User: A methionine on a helix of this fungal sulfhydryl oxidase sits amid the site facing a 71-residue minibinder.

The target is: MPAPDHSSTSSSSPSPTEASSTPLPPGMVLGPDGKPCRTCTDWKSWSKIGKSGGSKAKKDSKDSTSTGGGAAGAGAGASTTAAAVGSASVSGSGPSTSFDYEKECPPDKETLGRATWTFLHTMAAYYPDKPSTMEQSTMKSLLTSFSQFYPCGHCAEHLREEMKVDPPKVESRKELSWWMCGMHNKVNAMLGKDLFDCNKVDERWRDGPSDGRCD

The starting binder is: GPSRSGSPRPRRALANFERKVAIAETGDSPEARRARFDARIIYDYLIDELRDPDSRELLRRLLAAKARLDQ

Structure prediction before any mutation:
Amino acid sequence: MPAPDHSSTSSSSPSPTEASSTPLPPGMVLGPDGKPCRTCTDWKSWSKIGKSGGSKAKKDSKDSTSTGGGAAGAGAGASTTAAAVGSASVSGSGPSTSFDYEKECPPDKETLGRATWTFLHTMAAYYPDKPSTMEQSTMKSLLTSFSQFYPCGHCAEHLREEMKVDPPKVESRKELSWWMCGMHNKVNAMLGKDLFDCNKVDERWRDGPSDGRCD
Amino acid sequence: GPSRSGSPRPRRALANFERKVAIAETGDSPEARRARFDARIIYDYLIDELRDPDSRELLRRLLAAKARLDQ
């Protein structure tokens, strides 16, 4: 589900920690384009913490380019008078308390929706270009199971009904990415939001703008 | 901020809701049942979004159409 956009530190995640010899920060791996990628940590390499020597290419380093989103307006800690009070006296100035609702409170459906679309789009953008039959079957099962357990009853039911009419296109990364964007735009249209240009899914979710501003 | 107002999005969503309610009222065809499901989703988002005082007119329209949906 689309969700209100907010929050995010205005850019700087903590600086990566220096690795001993290879410049890759901890928790980052090379993306399919050879660049460091914060979102591409290959779960299979967890048992090999500290990958030595940034092996290149062709290895099984899976990657995605971190897509912007980090330069958002920042001070998402906009004050929330209703929930922040606790026993603290309010000083009354400044837009916020030290209480961080995004980190300390359960997500509402808008926050969950935004994170969910980010995950689904990113997953589609890194799906194989030529998936095996098993990978295709597995992706269909993943999306089917997701539609059963997403914790918004009407939203999940709607997704199941949409998938009956317009089943996931799992034959290639391009088709899955296109299908995902189309599903998201059906929700956007229903909620009166602007539509995303589905020709730009790779730019938005994997590669970043061609001018390299997100590198 | 955007009042009722500076952003056209809540108005577009409300128009969509009212359209879906009109379709849902036509009976129990597959199309009407689909419109009823869509309307419930739109309602859930709009009812939370239209809580501020500047949204009073849109909220009134939302609730009037919701009453039709619930019949």

How do they meet?

Reply: Binder helix 1 runs along target residues A189 to D194. Helix 2 touches the target's K109, the stretch from H154 to E162, and that methionine, M190. All structures and outcomes here are computed, with nothing measured. Mutations are always in the binder, and each candidate is compared with the parent, the best design so far.

User: Would K20->Y, in helix 1, cost the binder grip?

Reply: No, its predicted grip stays about the same. The lysine has no steady contact, while the tyrosine lies against target M190 in a shifted pose. That contact brings no clear gain, so the parent stays.

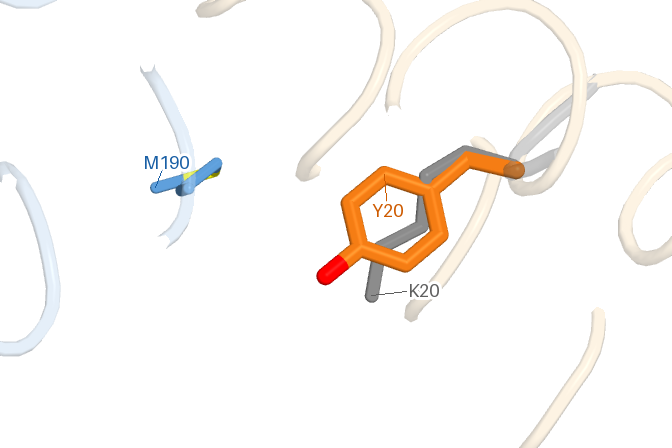
K20->Y near target M190, with the old side chain gray, the new one orange and target residues blue. The close-ups each come from a single predicted structure, whose polar contacts are dashed; the description keeps to bonds found in a majority of the models.

User: Is binding increased, decreased or unchanged by R9->A, R12->I and I42->Y together?

Reply: Decreased, in the prediction, with no reliable pose. In the parent, the helix 1 arginines hydrogen-bond to the backbone of target L191 and G192, and R12 pairs with target D194. Alanine and isoleucine side chains can do neither. Tyrosine may also crowd target M190, where I42 rests, so the blame cannot be assigned.

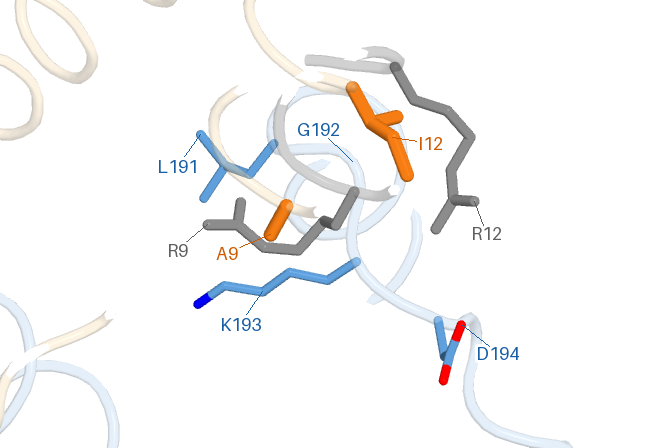
R9->A and R12->I beside target L191, G192, K193 and D194.

User: Does R51->D, in the loop after helix 2, help or hurt?

Reply: Neither, as modelled. Both side chains lack a lasting target contact in this design, which may explain why reversing the charge matters little.

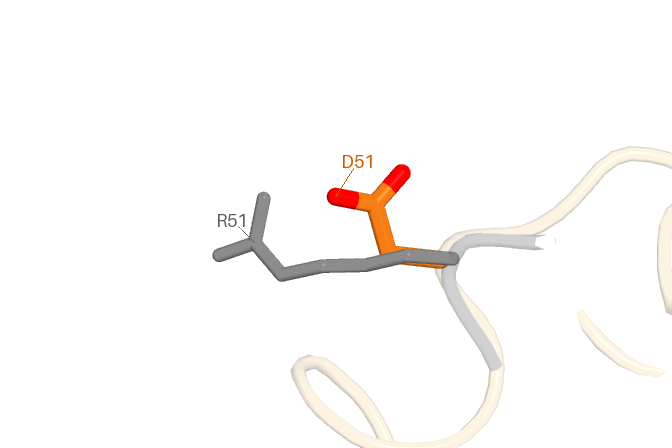
R51->D, with no target residue close enough to be drawn.

User: Up, down or flat for R12->K, R34->K and D38->E?

Reply: Predicted binding is far down, and no dependable pose emerges. The parent's R12 and R34 form salt bridges with target D194 and E162, and D38 sits against target M190. All the charges survive, so reach and hydrogen-bond geometry probably matter somewhere among these positions.

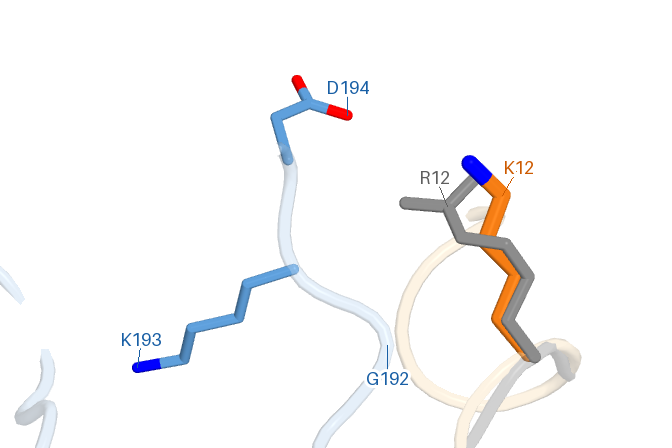
R12->K near target G192, K193 and D194.

User: Would K20->Y, I42->L and Y43->F tighten or loosen the grip?

Reply: Tighten it, by prediction, and this candidate becomes the parent. Y20 grazes target M190, L42 takes over the isoleucine's contact with it, and position 43 has no steady contact before or after. The pose shifts, bringing binder D44 against target H154. A better nonpolar fit around the methionine is plausible, but no single mutation can claim the gain.

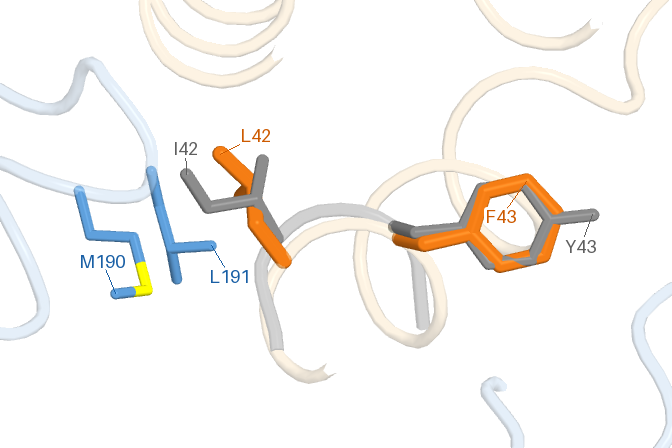
I42->L and Y43->F, with target M190 and L191.

User: Would this new parent lose grip with R9->S, R12->I and R51->D?

Reply: Yes, its modelled grip loosens. S9 hydrogen-bonds to the backbone of target G192 but loses the arginine's contact with K193. I12 still touches G192, without the hydrogen bond or the salt bridge to target D194. In this parent R51 bonds to the backbone of target P26 and leans on W46, and D51 does neither. The pose shifts, and these losses cannot be weighed separately.

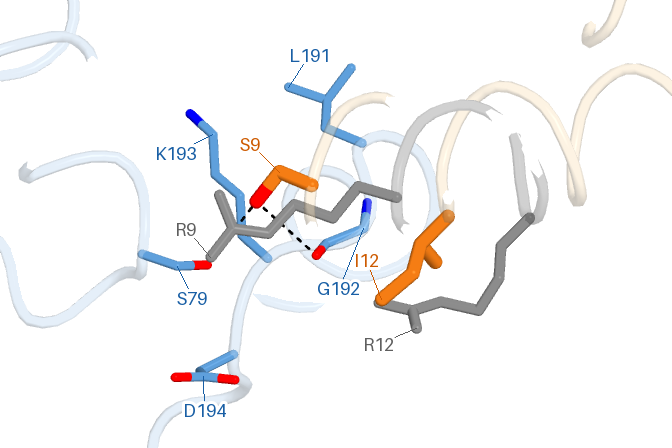
R9->S and R12->I, with target S79 and L191 through D194.

User: How would you classify the effect of D38->L, in helix 2?

Reply: Predicted binding is decreased. The aspartate lies against target M190, so leucine might seem a natural partner, but it meets target H158 instead as the pose shifts. The shorter, polar residue may seat the helix better.

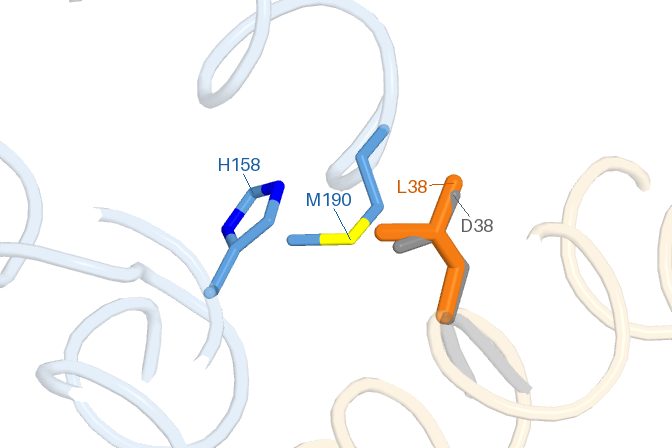
D38->L, with target H158 and M190.

User: Does N16->A, in helix 1, help or hurt?

Reply: It hurts badly in the prediction, leaving no trustworthy pose. The asparagine hydrogen-bonds to the backbone of target A189 and M190. A methyl group cannot, which suggests that these bonds anchor the helix.

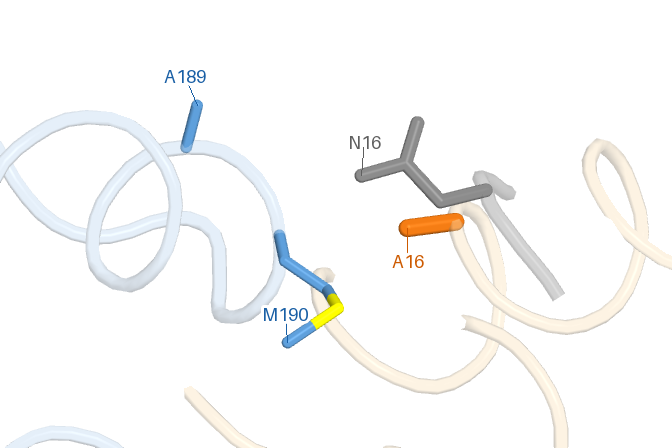
N16->A beside target A189 and M190.

User: Is binding up, down or flat with R9->G, N16->Q and D48->T?

Reply: Sharply down, as computed, again without a settled pose. Glycine removes the side chain lying on target G192 and K193, and threonine removes the charge paired with target K109. Glutamine keeps the amide of N16 but may overshoot its backbone partners. Any of these could contribute.

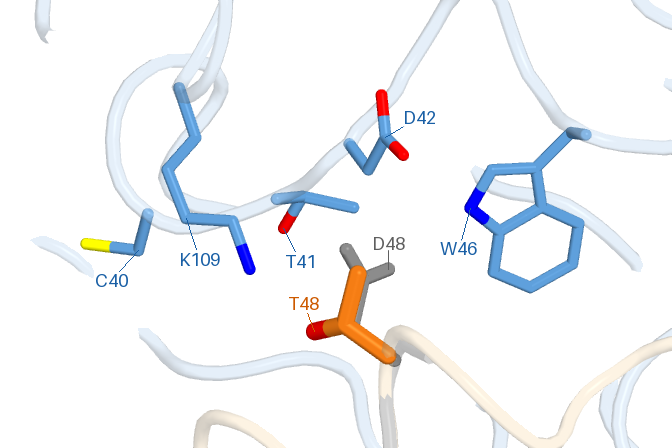
D48->T, with target C40, T41, D42, W46 and K109.

User: Would R34->E, L42->A and L63->Y tighten or loosen the grip?

Reply: Loosen it, according to the prediction, and the binder adopts a different pose. E34 loses the salt bridge to target E162, which it would be expected to repel. A42 still touches target M190 with less side chain to offer, and position 63, in helix 3, makes no steady contact either way. The charge reversal is a reasonable suspect, though it is not isolated.

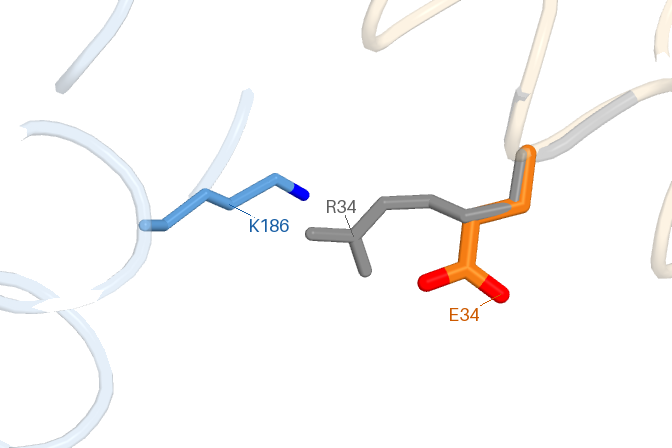
R34->E, with target K186.

User: Would L63->E alone cost any grip?

Reply: Yes, a great deal of predicted grip, and the pose becomes uncertain. L63 has no steady target contact, so contacts do not explain this. A charge there might disturb the packing of the binder's own helices.

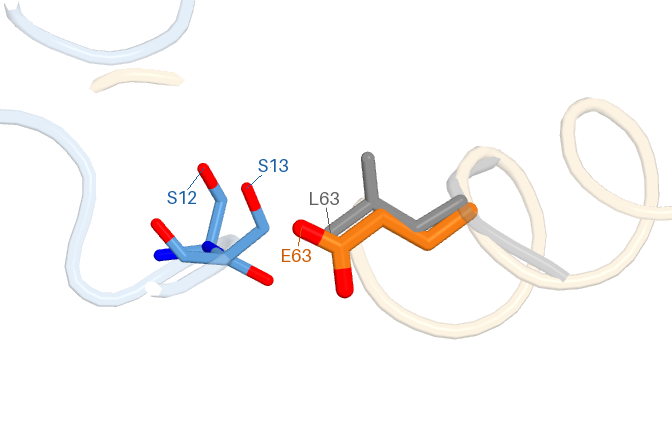
L63->E, with target S12 and S13.

User: Is binding increased, decreased or unchanged by A13->L, in helix 1?

Reply: Greatly decreased, as modelled, with no convincing pose. The alanine fits against target L191, between the binder's backbone-binding R12 and N16. Leucine probably needs more room than this close approach allows.

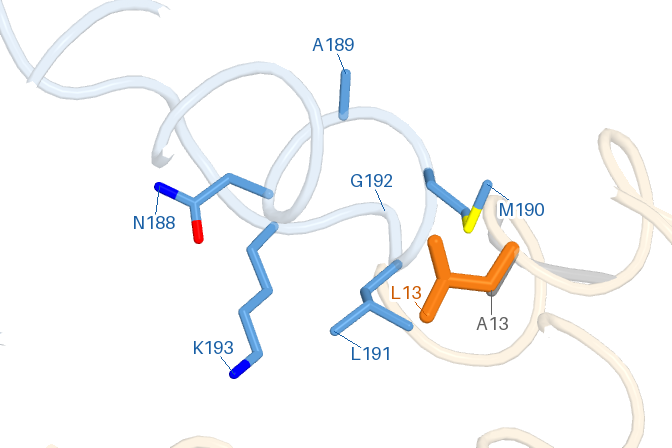
A13->L beside target N188 through K193.

User: Does R34->H, in helix 2, help or hurt?

Reply: It is predicted to hurt severely, and no reliable pose remains. Histidine is shorter and mostly neutral, a poor substitute in the salt bridge to target E162. Together with the lysine and glutamate candidates, which carry other mutations too, this suggests a preference for arginine.

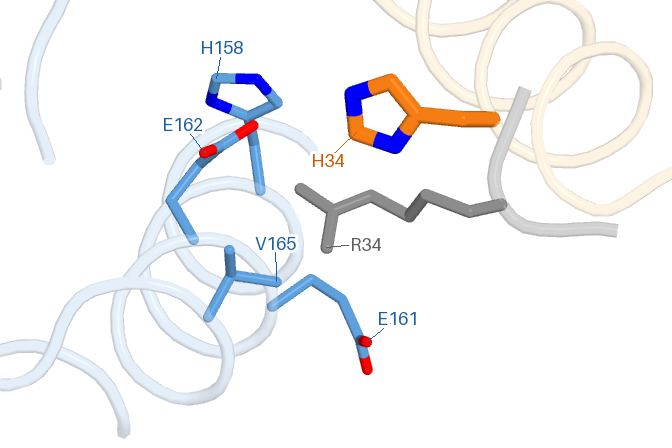
R34->H, with target H158, E161, E162 and V165.

User: Up, down or flat for R51->D alone on the current parent?

Reply: Far up, by prediction, and this candidate becomes the parent. The arginine's hold on target P26 and W46 gives way to a light brush with P26 and G27. As the pose shifts, binder R9 gains a hydrogen bond to the backbone of target L191, I41 reaches target E157, and Y45 reaches target M190, although R12 loses its salt bridge to D194.

The benefit seems to come from reseating the helices, and to depend on context: the same mutation is neutral in the starting design and part of a weaker candidate alongside R9->S and R12->I.

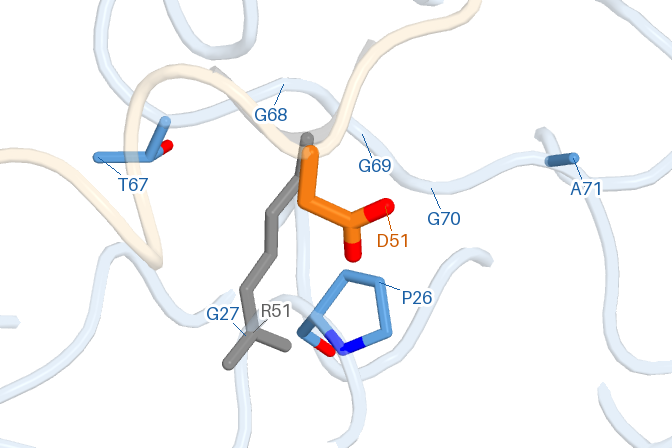
R51->D, with target P26, G27 and T67 through A71.

User: Would D51->Q then tighten or loosen the grip?

Reply: Loosen it greatly, in the prediction. Glutamine only skims target W46, in place of P26 and G27, and the binder takes a different pose. Such faint contacts hardly explain the drop, though aspartate's charge or short length may favor the parent's arrangement.

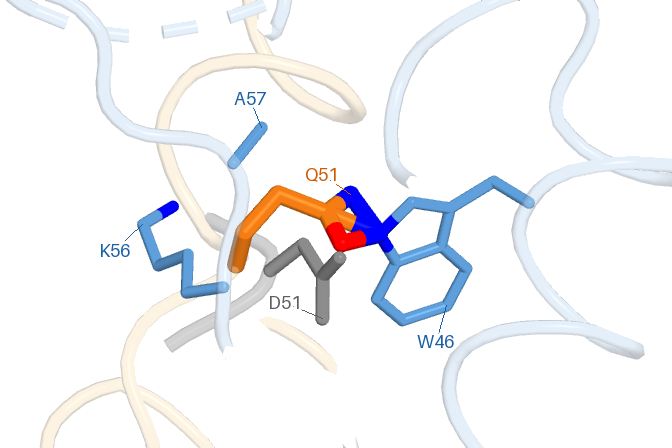
D51->Q, with target W46, K56 and A57.

User: Which design comes out best overall?

Reply: The one carrying K20->Y, I42->L, Y43->F and R51->D. Its predicted binding is far better than that of the start, with a confidently modelled interface.

Its sequence is: GPSRSGSPRPRRALANFERYVAIAETGDSPEARRARFDARILFDYLIDELDDPDSRELLRRLLAAKARLDQ

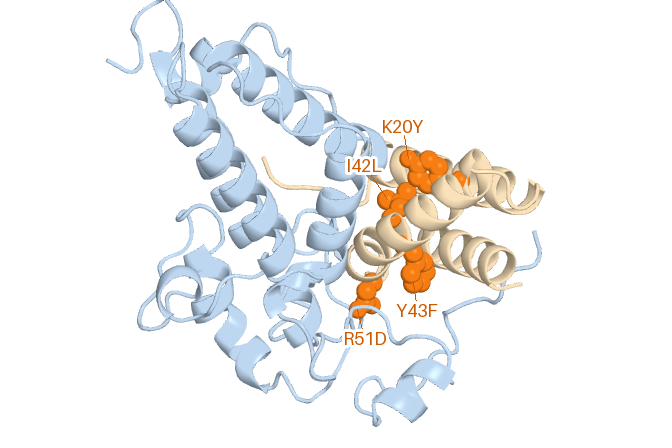
The final complex, target pale blue and binder pale orange, with side chains that differ from the start as orange spheres.

User: What does this target want from a binder?

Reply: On helix 1, the predictions favor hydrogen bonds to the target backbone from A189 to G192, supplied by N16 and, on less direct evidence, R9 and R12. They also favor a small A13 against target L191.

Target M190 is surrounded by the binder's ring-bearing and aliphatic Y20, L42 and Y45. D38 joins them and fares better than leucine, despite lying near the like charge of target E162. Along helix 2, R34 pairs with that glutamate. R40 pairs with target E157, while F37 and I41 cover E157 and H158, though these binder positions and Y45 are never varied.

At the margins, the predictions favor aspartate at binder position 51 in this background and leucine over glutamate at 63. They argue against adding bulk at 13, removing the amide at 16, replacing the arginine at 34, or assuming that a similar side chain will do the same job.